Mutating an antibody Fv against molybdopterin-guanine dinucleotide biosynthesis protein B

The target, from Acidobacteriota and possibly a single domain of the protein, has the sequence: MRIIVGGLGRKTGKTTLVCRIIALSRDRQWTAVKISHHQPPGGAPYSLQADDAAGDTRRFREAGAHRTFWLQGDLASALPDLKALLADTPNWIVESGAALRHLEHDFALLAVDPAHIEDEKVLGLLDRGEVDG

The starting antibody Fv has the sequence: VH: QVQLQESGAEVMKPGASVKISCKATGYEFLDYDMEWVKQRPGHGLEWIGEILLLFDVSYYNEKFKGKATFTADTSSNTAYMQLSSLTSEDSAVYYCARSGEGMDYWGQGTTLTVSS VL: DIELTQSPATLSVTPGDSVSLSCRASQSIGNDLHWYQQKSHESPRLLIKYATQSESGIPSRFSGSGSGTDFTLSINSVETEDFGMYFCQQDQSRPDTFGGGTKLEIK

In silico complex, binder last:
């Protein structure tokens, strides 16, 4: 099961939605990845590391994720390493709207403010199978 | 490597409209949001709003609703801000900035002068 | 809107001094506070993100501390290239807001 969860802006409940999916499907061994635009120390274009101490990745583990990762920096630069990580796992969930353009997935969810549910662009994403709710 | 190149300085008359461009290079344009910021002497920095480029959704500071409109051309990796019904209060330097964690890359600024 | 109050408005110092710049939020913003430097005739430059995290390429003499409502940017042993304006900014809640700035100038 390969899931992407994005959000329409900040504080739309992406992390809560990821945690809920993991908790409702505890019979699966989830690998959960949060992607942030943090630049890693030392000027590297990205870092991808196992992390259970950061706020959102800690919440993923508390919800029942088997492994948690934090990708910091440029997603496009990190894609080979991210894809290699995800190819090794049967069940993964990625918190990132940007990942929609870059990763093959089974389901895509978009956390939205109810005031934007009727946006033609969001509805177009749902119609193309890029966003399932 | 990451660069945001804004259009050149503008001198406009009151009541006109102006469109400022911000061309992005060195990164995946749709992977990041774009911020717009106004700077006037004595008024500091003001957030005008942001455009979520992947979804083409914009959020405006209430102070700038009806004043500013954001658009983008994904084929040219260029974001735009249009300012309408210009007044002397619109005279400022305008920045685009990439939204990473914080505004991590900024354009060079576009100086707008509205002569009354 | 969340107001950010920076103090002092101006700091006059000699190179080698250590200084602290204050930013106070009108309500809790967690760690969603960022610090920028702006030198004369330049665009702002991100120094510190999420209150405490240095941006890549920023000298180690810059550090940030605080959370909630009270935040501090510290410059340990000011250098001549550090003179200019410093702004704090929050993105916890829309609209994003900036502090009024602190001017760091040579004594």

The site combines loop residues Leu8 to Lys11, His37 to Gln39 and Asp74 with helical residues such as Leu100, Arg101, His102, Lys121 and Leu125, and with Leu110 on a strand. It offers several positive charges alongside a group of leucines. Binder residues are marked HC (heavy chain) or LC (light chain) and numbered sequentially along each chain; unmarked residues belong to the target. Every structure and binding effect described here is a computational prediction, with no measurement behind it. Each candidate is made from the best design so far and compared with it.

LC Asp32Glu: predicted binding holds steady versus the starting design. This CDR-L1 residue forms a salt bridge with Lys11 both before and after the mutation. The flexible lysine can apparently meet a carboxylate at either distance. The aspartate stays.

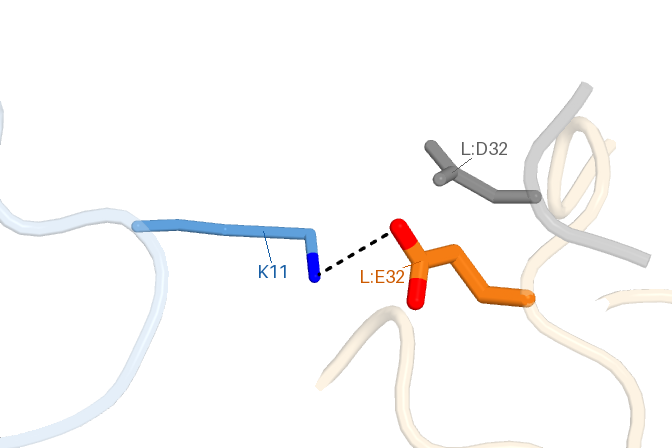
LC Asp32Glu beside Lys11, with the old side chain in gray, the new one in orange and target residues in blue. These views use one predicted model apiece and draw its polar contacts as dashes; a bond that most other predictions lack is treated as absent in the text.

Modeling suggests that, upon HC Gly100Ala, the binder gains affinity for the target. The glycine in CDR-H3 only grazes His37, whereas alanine packs against it. The added methyl group probably fills a small gap, and may also restrain the loop. This candidate becomes the best design so far.

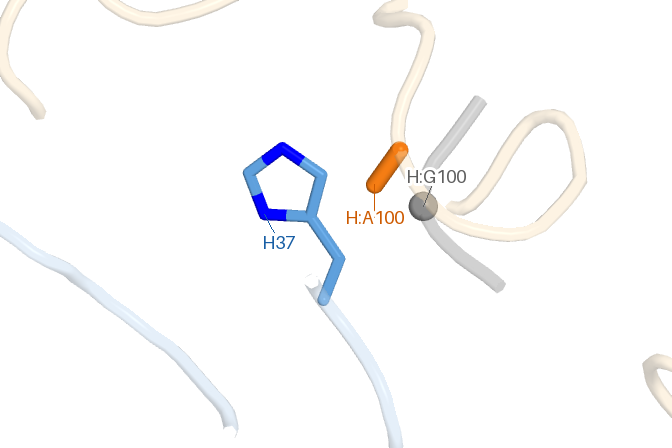
HC Gly100Ala with target His37.

Here is what HC Val57Thr does to this binder: it sharply lowers predicted affinity. In the best design so far, this CDR-H2 valine packs against Lys121. The mutant yields no reliable model of the complex, so its contacts cannot be read. Threonine has nearly the shape of valine, which suggests that a hydroxyl is poorly tolerated in place of a methyl, although one contact hardly explains so large a loss. Valine is retained.

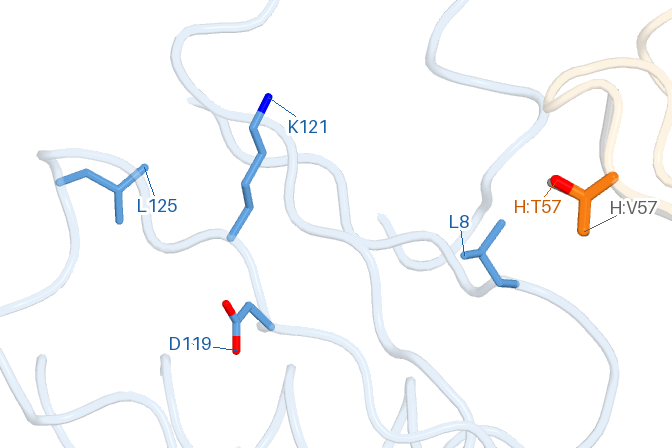
HC Val57Thr with target Leu8, Asp119, Lys121 and Leu125.

Computed against the best design so far, HC Tyr32Gln is negative for binding. The CDR-H1 tyrosine packs on His37 and hydrogen-bonds to Asp74, and glutamine keeps only the packing. HC Leu52 gains contact with Gly9, but HC Ala100 and HC Glu101 stop packing on His37, as does HC Asp31 on His102. The tyrosine may therefore help to seat its neighbors, and it is kept.

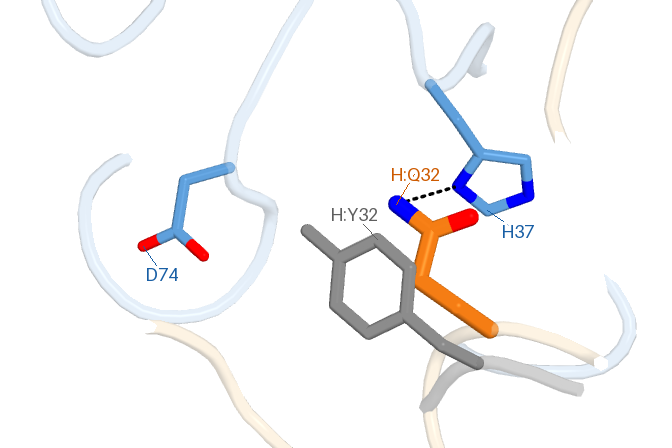
HC Tyr32Gln with target His37 and Asp74.

LC Arg94Tyr probably binds more tightly than the best design so far, according to the model. The CDR-L3 arginine places its positive charge close to that of Arg10. Tyrosine removes this pairing and packs against Gly9 and Arg10. Relief of repulsion and new packing together seem to outweigh the loss of a salt bridge from LC Asp91 to Arg10. The mutation is carried forward with HC Gly100Ala.

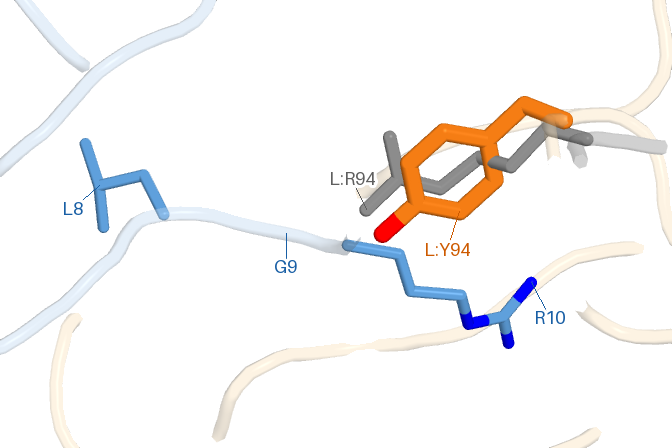
LC Arg94Tyr with target Leu8, Gly9 and Arg10.

LC Ser54Leu: predicted binding is essentially unchanged. Neither residue at this CDR-L2 position makes a lasting contact with the target, so the added hydrophobic surface has no partner there. Serine remains.

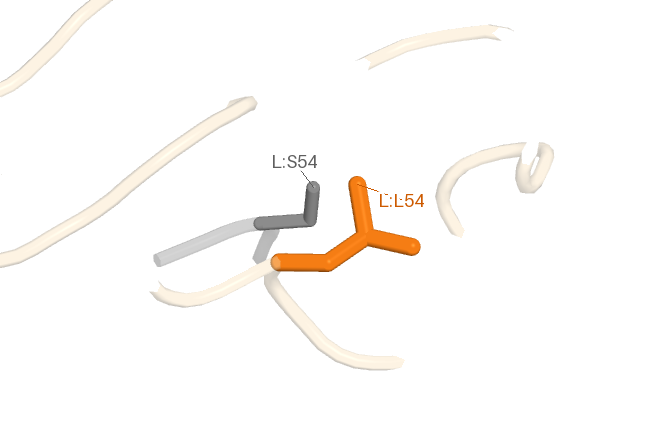
LC Ser54Leu, with no target residue near enough to be drawn.

Modeling suggests that, upon HC Asp56Gly, the binder retains its affinity. The CDR-H2 aspartate makes a salt bridge and a backbone hydrogen bond with Lys121, which glycine scarcely reaches. Meanwhile HC Leu54 gains packing on Gly97. That contact may compensate, or the ion pair may be worth little once the cost of displacing water is paid. The mutation is not adopted.

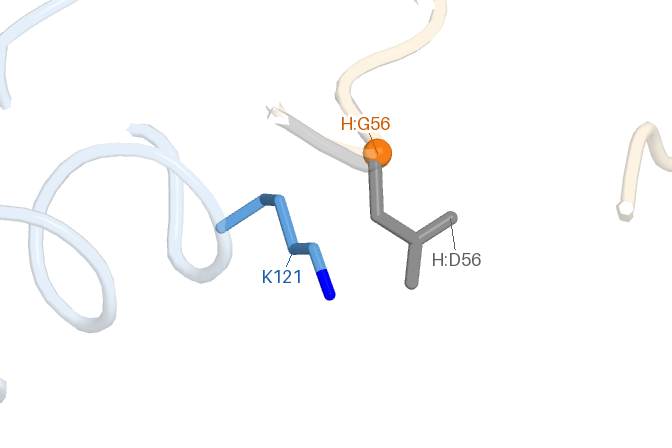
HC Asp56Gly with target Lys121.

With HC Asp31Leu, predicted affinity falls steeply. The CDR-H1 aspartate packs against Ala98 and His102, forms a salt bridge with Arg101 and hydrogen-bonds to His102. No dependable bound arrangement emerges for the mutant. Leucine can supply neither polar interaction and is bulkier, which plausibly accounts for the loss. Aspartate stays.

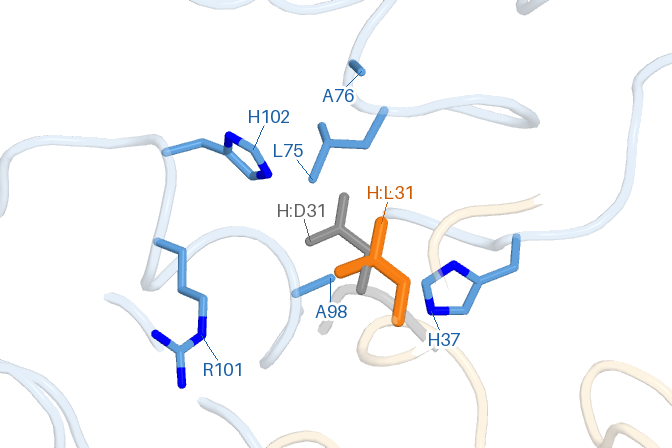
HC Asp31Leu with target residues including Ala98, Arg101 and His102.

The computed outcome of HC Leu54Phe is negative for binding. Both side chains pack against Leu100 and Arg101, but the rest of CDR-H2 adjusts: HC Val57 gains contact with Val122, and HC Asp56 loses its backbone hydrogen bond to Lys121. The larger ring may displace the loop without finding new partners of its own. Leucine is kept.

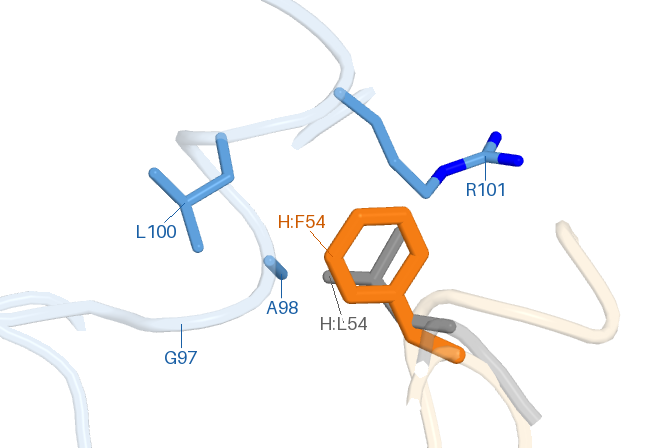
HC Leu54Phe with target Gly97, Ala98, Leu100 and Arg101.

HC Glu101Gly is predicted to give a tighter complex than the best design so far. The CDR-H3 glutamate packs on His37 and His38 and hydrogen-bonds to both the side chain and backbone of His38, while glycine merely brushes His37. New contacts appear on the light chain, however. Framework residue LC Lys49 hydrogen-bonds to the backbone of His37, and LC Gln53 packs on His38 and hydrogen-bonds to the backbone of Gln39. Removing the glutamate appears to let this target loop settle against the light chain, so even a well-connected side chain can stand in the way of a better fit. The glycine is carried forward.

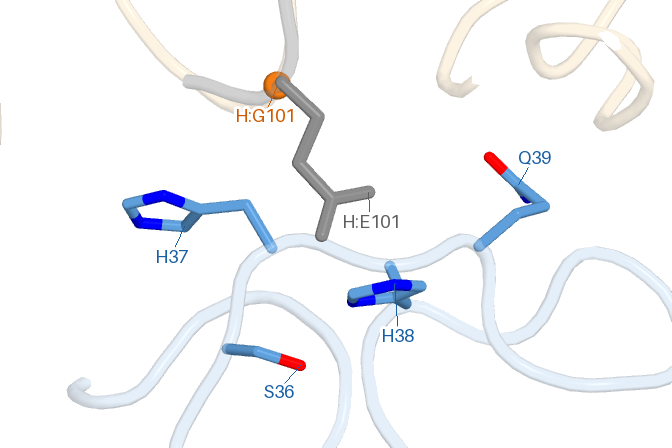
HC Glu101Gly with target Ser36, His37, His38 and Gln39.

HC Tyr59Trp: predicted binding stays level. The CDR-H2 tyrosine packs on Leu8, Gly9 and His116 and hydrogen-bonds to the Leu8 backbone. Tryptophan keeps only the packing on Leu8 and His116. Nearby, LC Tyr94 gains a hydrogen bond to the Arg10 backbone as LC Asp91 loses its bond to that residue. The changes seem to balance, and tyrosine remains.

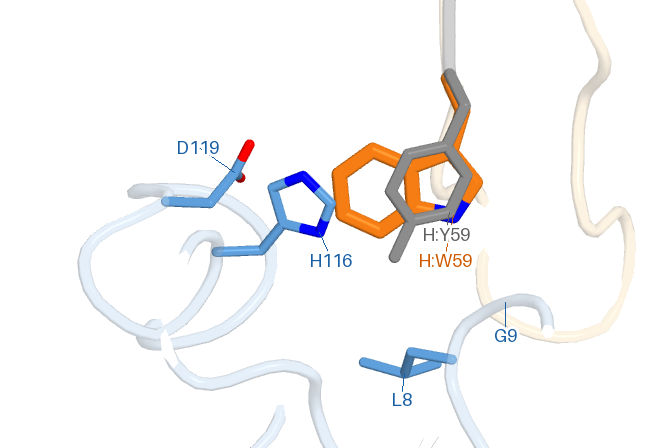
HC Tyr59Trp with target Leu8, Gly9, His116 and Asp119.

Modeling suggests that LC Asp91Gln leaves affinity about where it was. This CDR-L3 aspartate, having already lost its salt bridge, holds Arg10 through a backbone hydrogen bond, and glutamine makes only marginal contact. Other acidic residues still surround Arg10, which may explain the tolerance. The mutation is set aside.

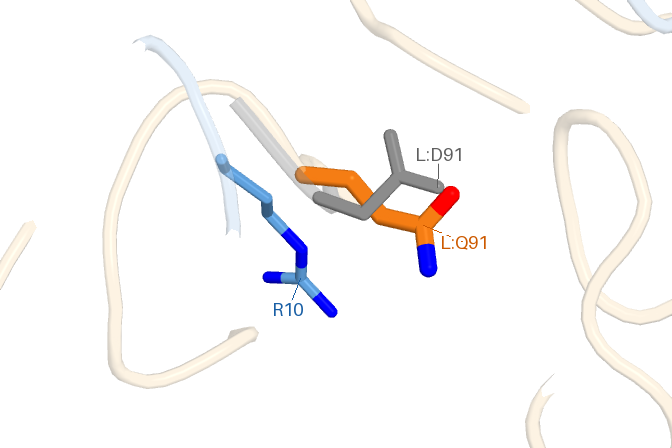
LC Asp91Gln with target Arg10.

The effect of HC Leu54Gly is to keep predicted affinity much the same. The leucine's packing on Arg101 disappears, and glycine has no persistent target contact, although HC Phe55 now packs on Gly97. Taken with the phenylalanine result, this suggests that the position tolerates losing its side chain more readily than gaining a ring. Leucine stays.

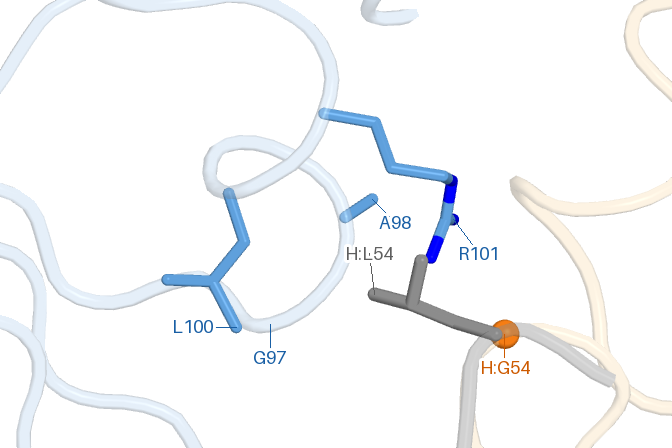
HC Leu54Gly with target Gly97, Ala98, Leu100 and Arg101.

Computed against the best design so far, HC Phe55Leu weakens binding. The CDR-H2 phenylalanine packs among Leu8, Leu100, Leu110 and Leu125, whereas leucine reaches only Leu110. Hydrophobicity alone is evidently not enough, and the breadth of the ring is probably needed to span this patch. Phenylalanine is retained.

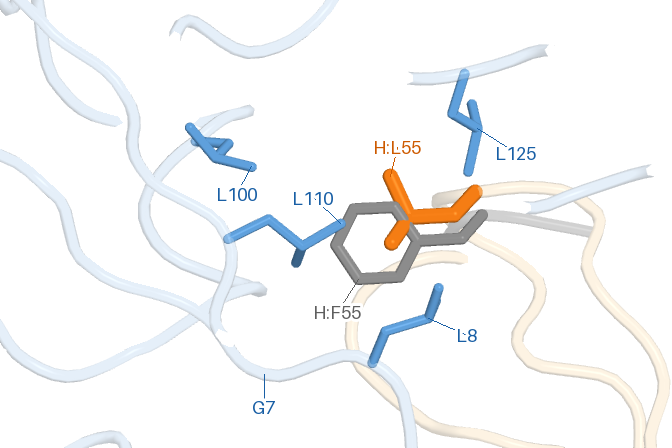
HC Phe55Leu with target Gly7, Leu8, Leu100, Leu110 and Leu125.

HC Ser99Gln is probably indistinguishable from the best design so far in modeled binding. The CDR-H3 serine lies at the edge of contact with His37, and glutamine at the edge of contact with Arg10. LC Tyr94 gains a hydrogen bond to the Arg10 backbone, while HC Asp56 loses its salt bridge to Lys121 and LC Lys49 loses its contacts with His37 and Gln39. The contacts do not explain why these losses cost so little. Serine remains.

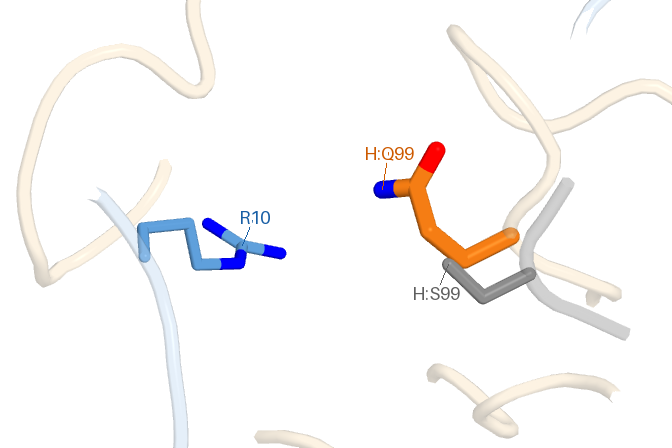
HC Ser99Gln with target Arg10.

HC Tyr32Phe: predicted binding deteriorates. The ring still packs on His37, but without the hydroxyl there is no hydrogen bond to Asp74. Glutamine lost the same bond, and this more conservative mutation points to it as the likely reason tyrosine is preferred. Tyrosine is kept.

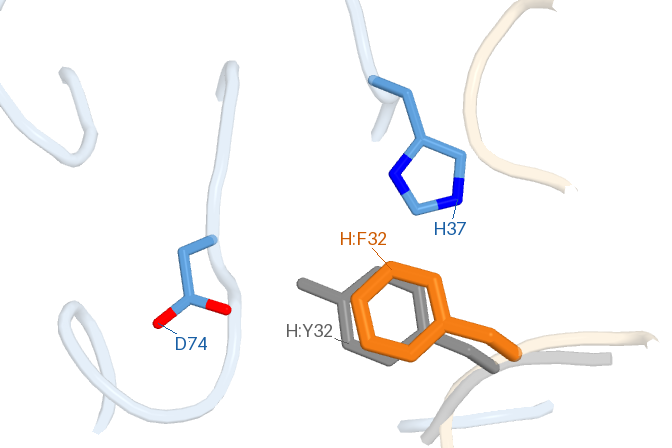
HC Tyr32Phe with target His37 and Asp74.

Modeling suggests that, upon HC Phe55Pro, the binder suffers a large loss of affinity. Proline still packs on Leu8 and Leu125 but gives up Leu100 and Leu110. Like leucine, it covers only part of the patch, and its constrained backbone may also distort CDR-H2, which could explain the greater penalty. Phenylalanine stays.

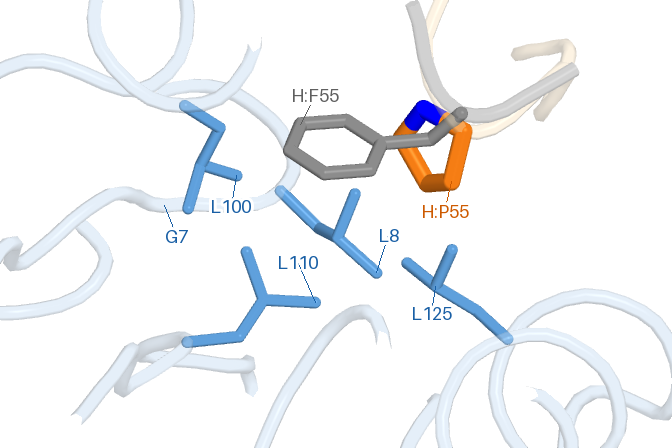
HC Phe55Pro with target Gly7, Leu8, Leu100, Leu110 and Leu125.

The best design overall carries HC Gly100Ala/Glu101Gly and LC Arg94Tyr. Its interface is modeled with confidence, and it is predicted to bind far better than the starting Fv.

Its sequence is: VH: QVQLQESGAEVMKPGASVKISCKATGYEFLDYDMEWVKQRPGHGLEWIGEILLLFDVSYYNEKFKGKATFTADTSSNTAYMQLSSLTSEDSAVYYCARSAGGMDYWGQGTTLTVSS VL: DIELTQSPATLSVTPGDSVSLSCRASQSIGNDLHWYQQKSHESPRLLIKYATQSESGIPSRFSGSGSGTDFTLSINSVETEDFGMYFCQQDQSYPDTFGGGTKLEIK

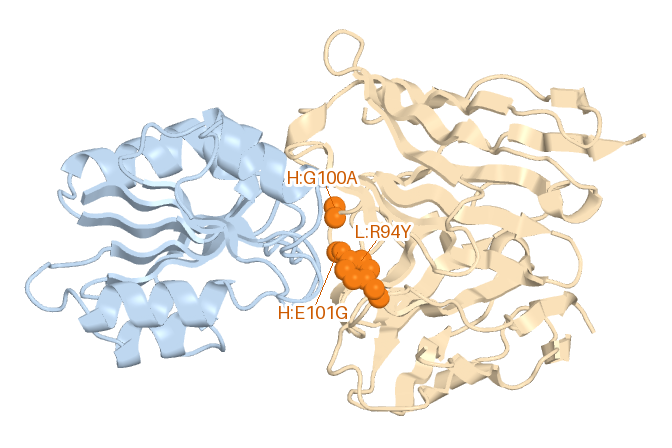
The whole final complex, with the target in pale blue, the binder in pale orange and side chains that differ from the start as orange spheres.

For this target, the predictions favor an interface resting on a broad aromatic ring at HC 55 among the target's leucines, an aspartate at HC 31 facing Arg101 and His102, and a tyrosine at HC 32 whose hydroxyl reaches Asp74. They also favor valine over threonine at HC 57, for less certain reasons. Beside His37 and His38 they prefer small residues, with alanine at HC 100 for packing and glycine at HC 101 apparently making room for the light chain. Arg10 is best met by a neutral aromatic residue at LC 94, alongside salt bridges from HC Glu35, HC Glu50 and LC Asp96, although those three were not tested by mutation.

The models accept either acid at LC 32 and are indifferent to the replacements tried at HC 56, HC 59, HC 99, LC 54 and LC 91. They argue against a positive charge next to Arg10, a smaller side chain or proline at HC 55, a bulky ring at HC 54, and the removal of the polar groups at HC 31 and HC 32.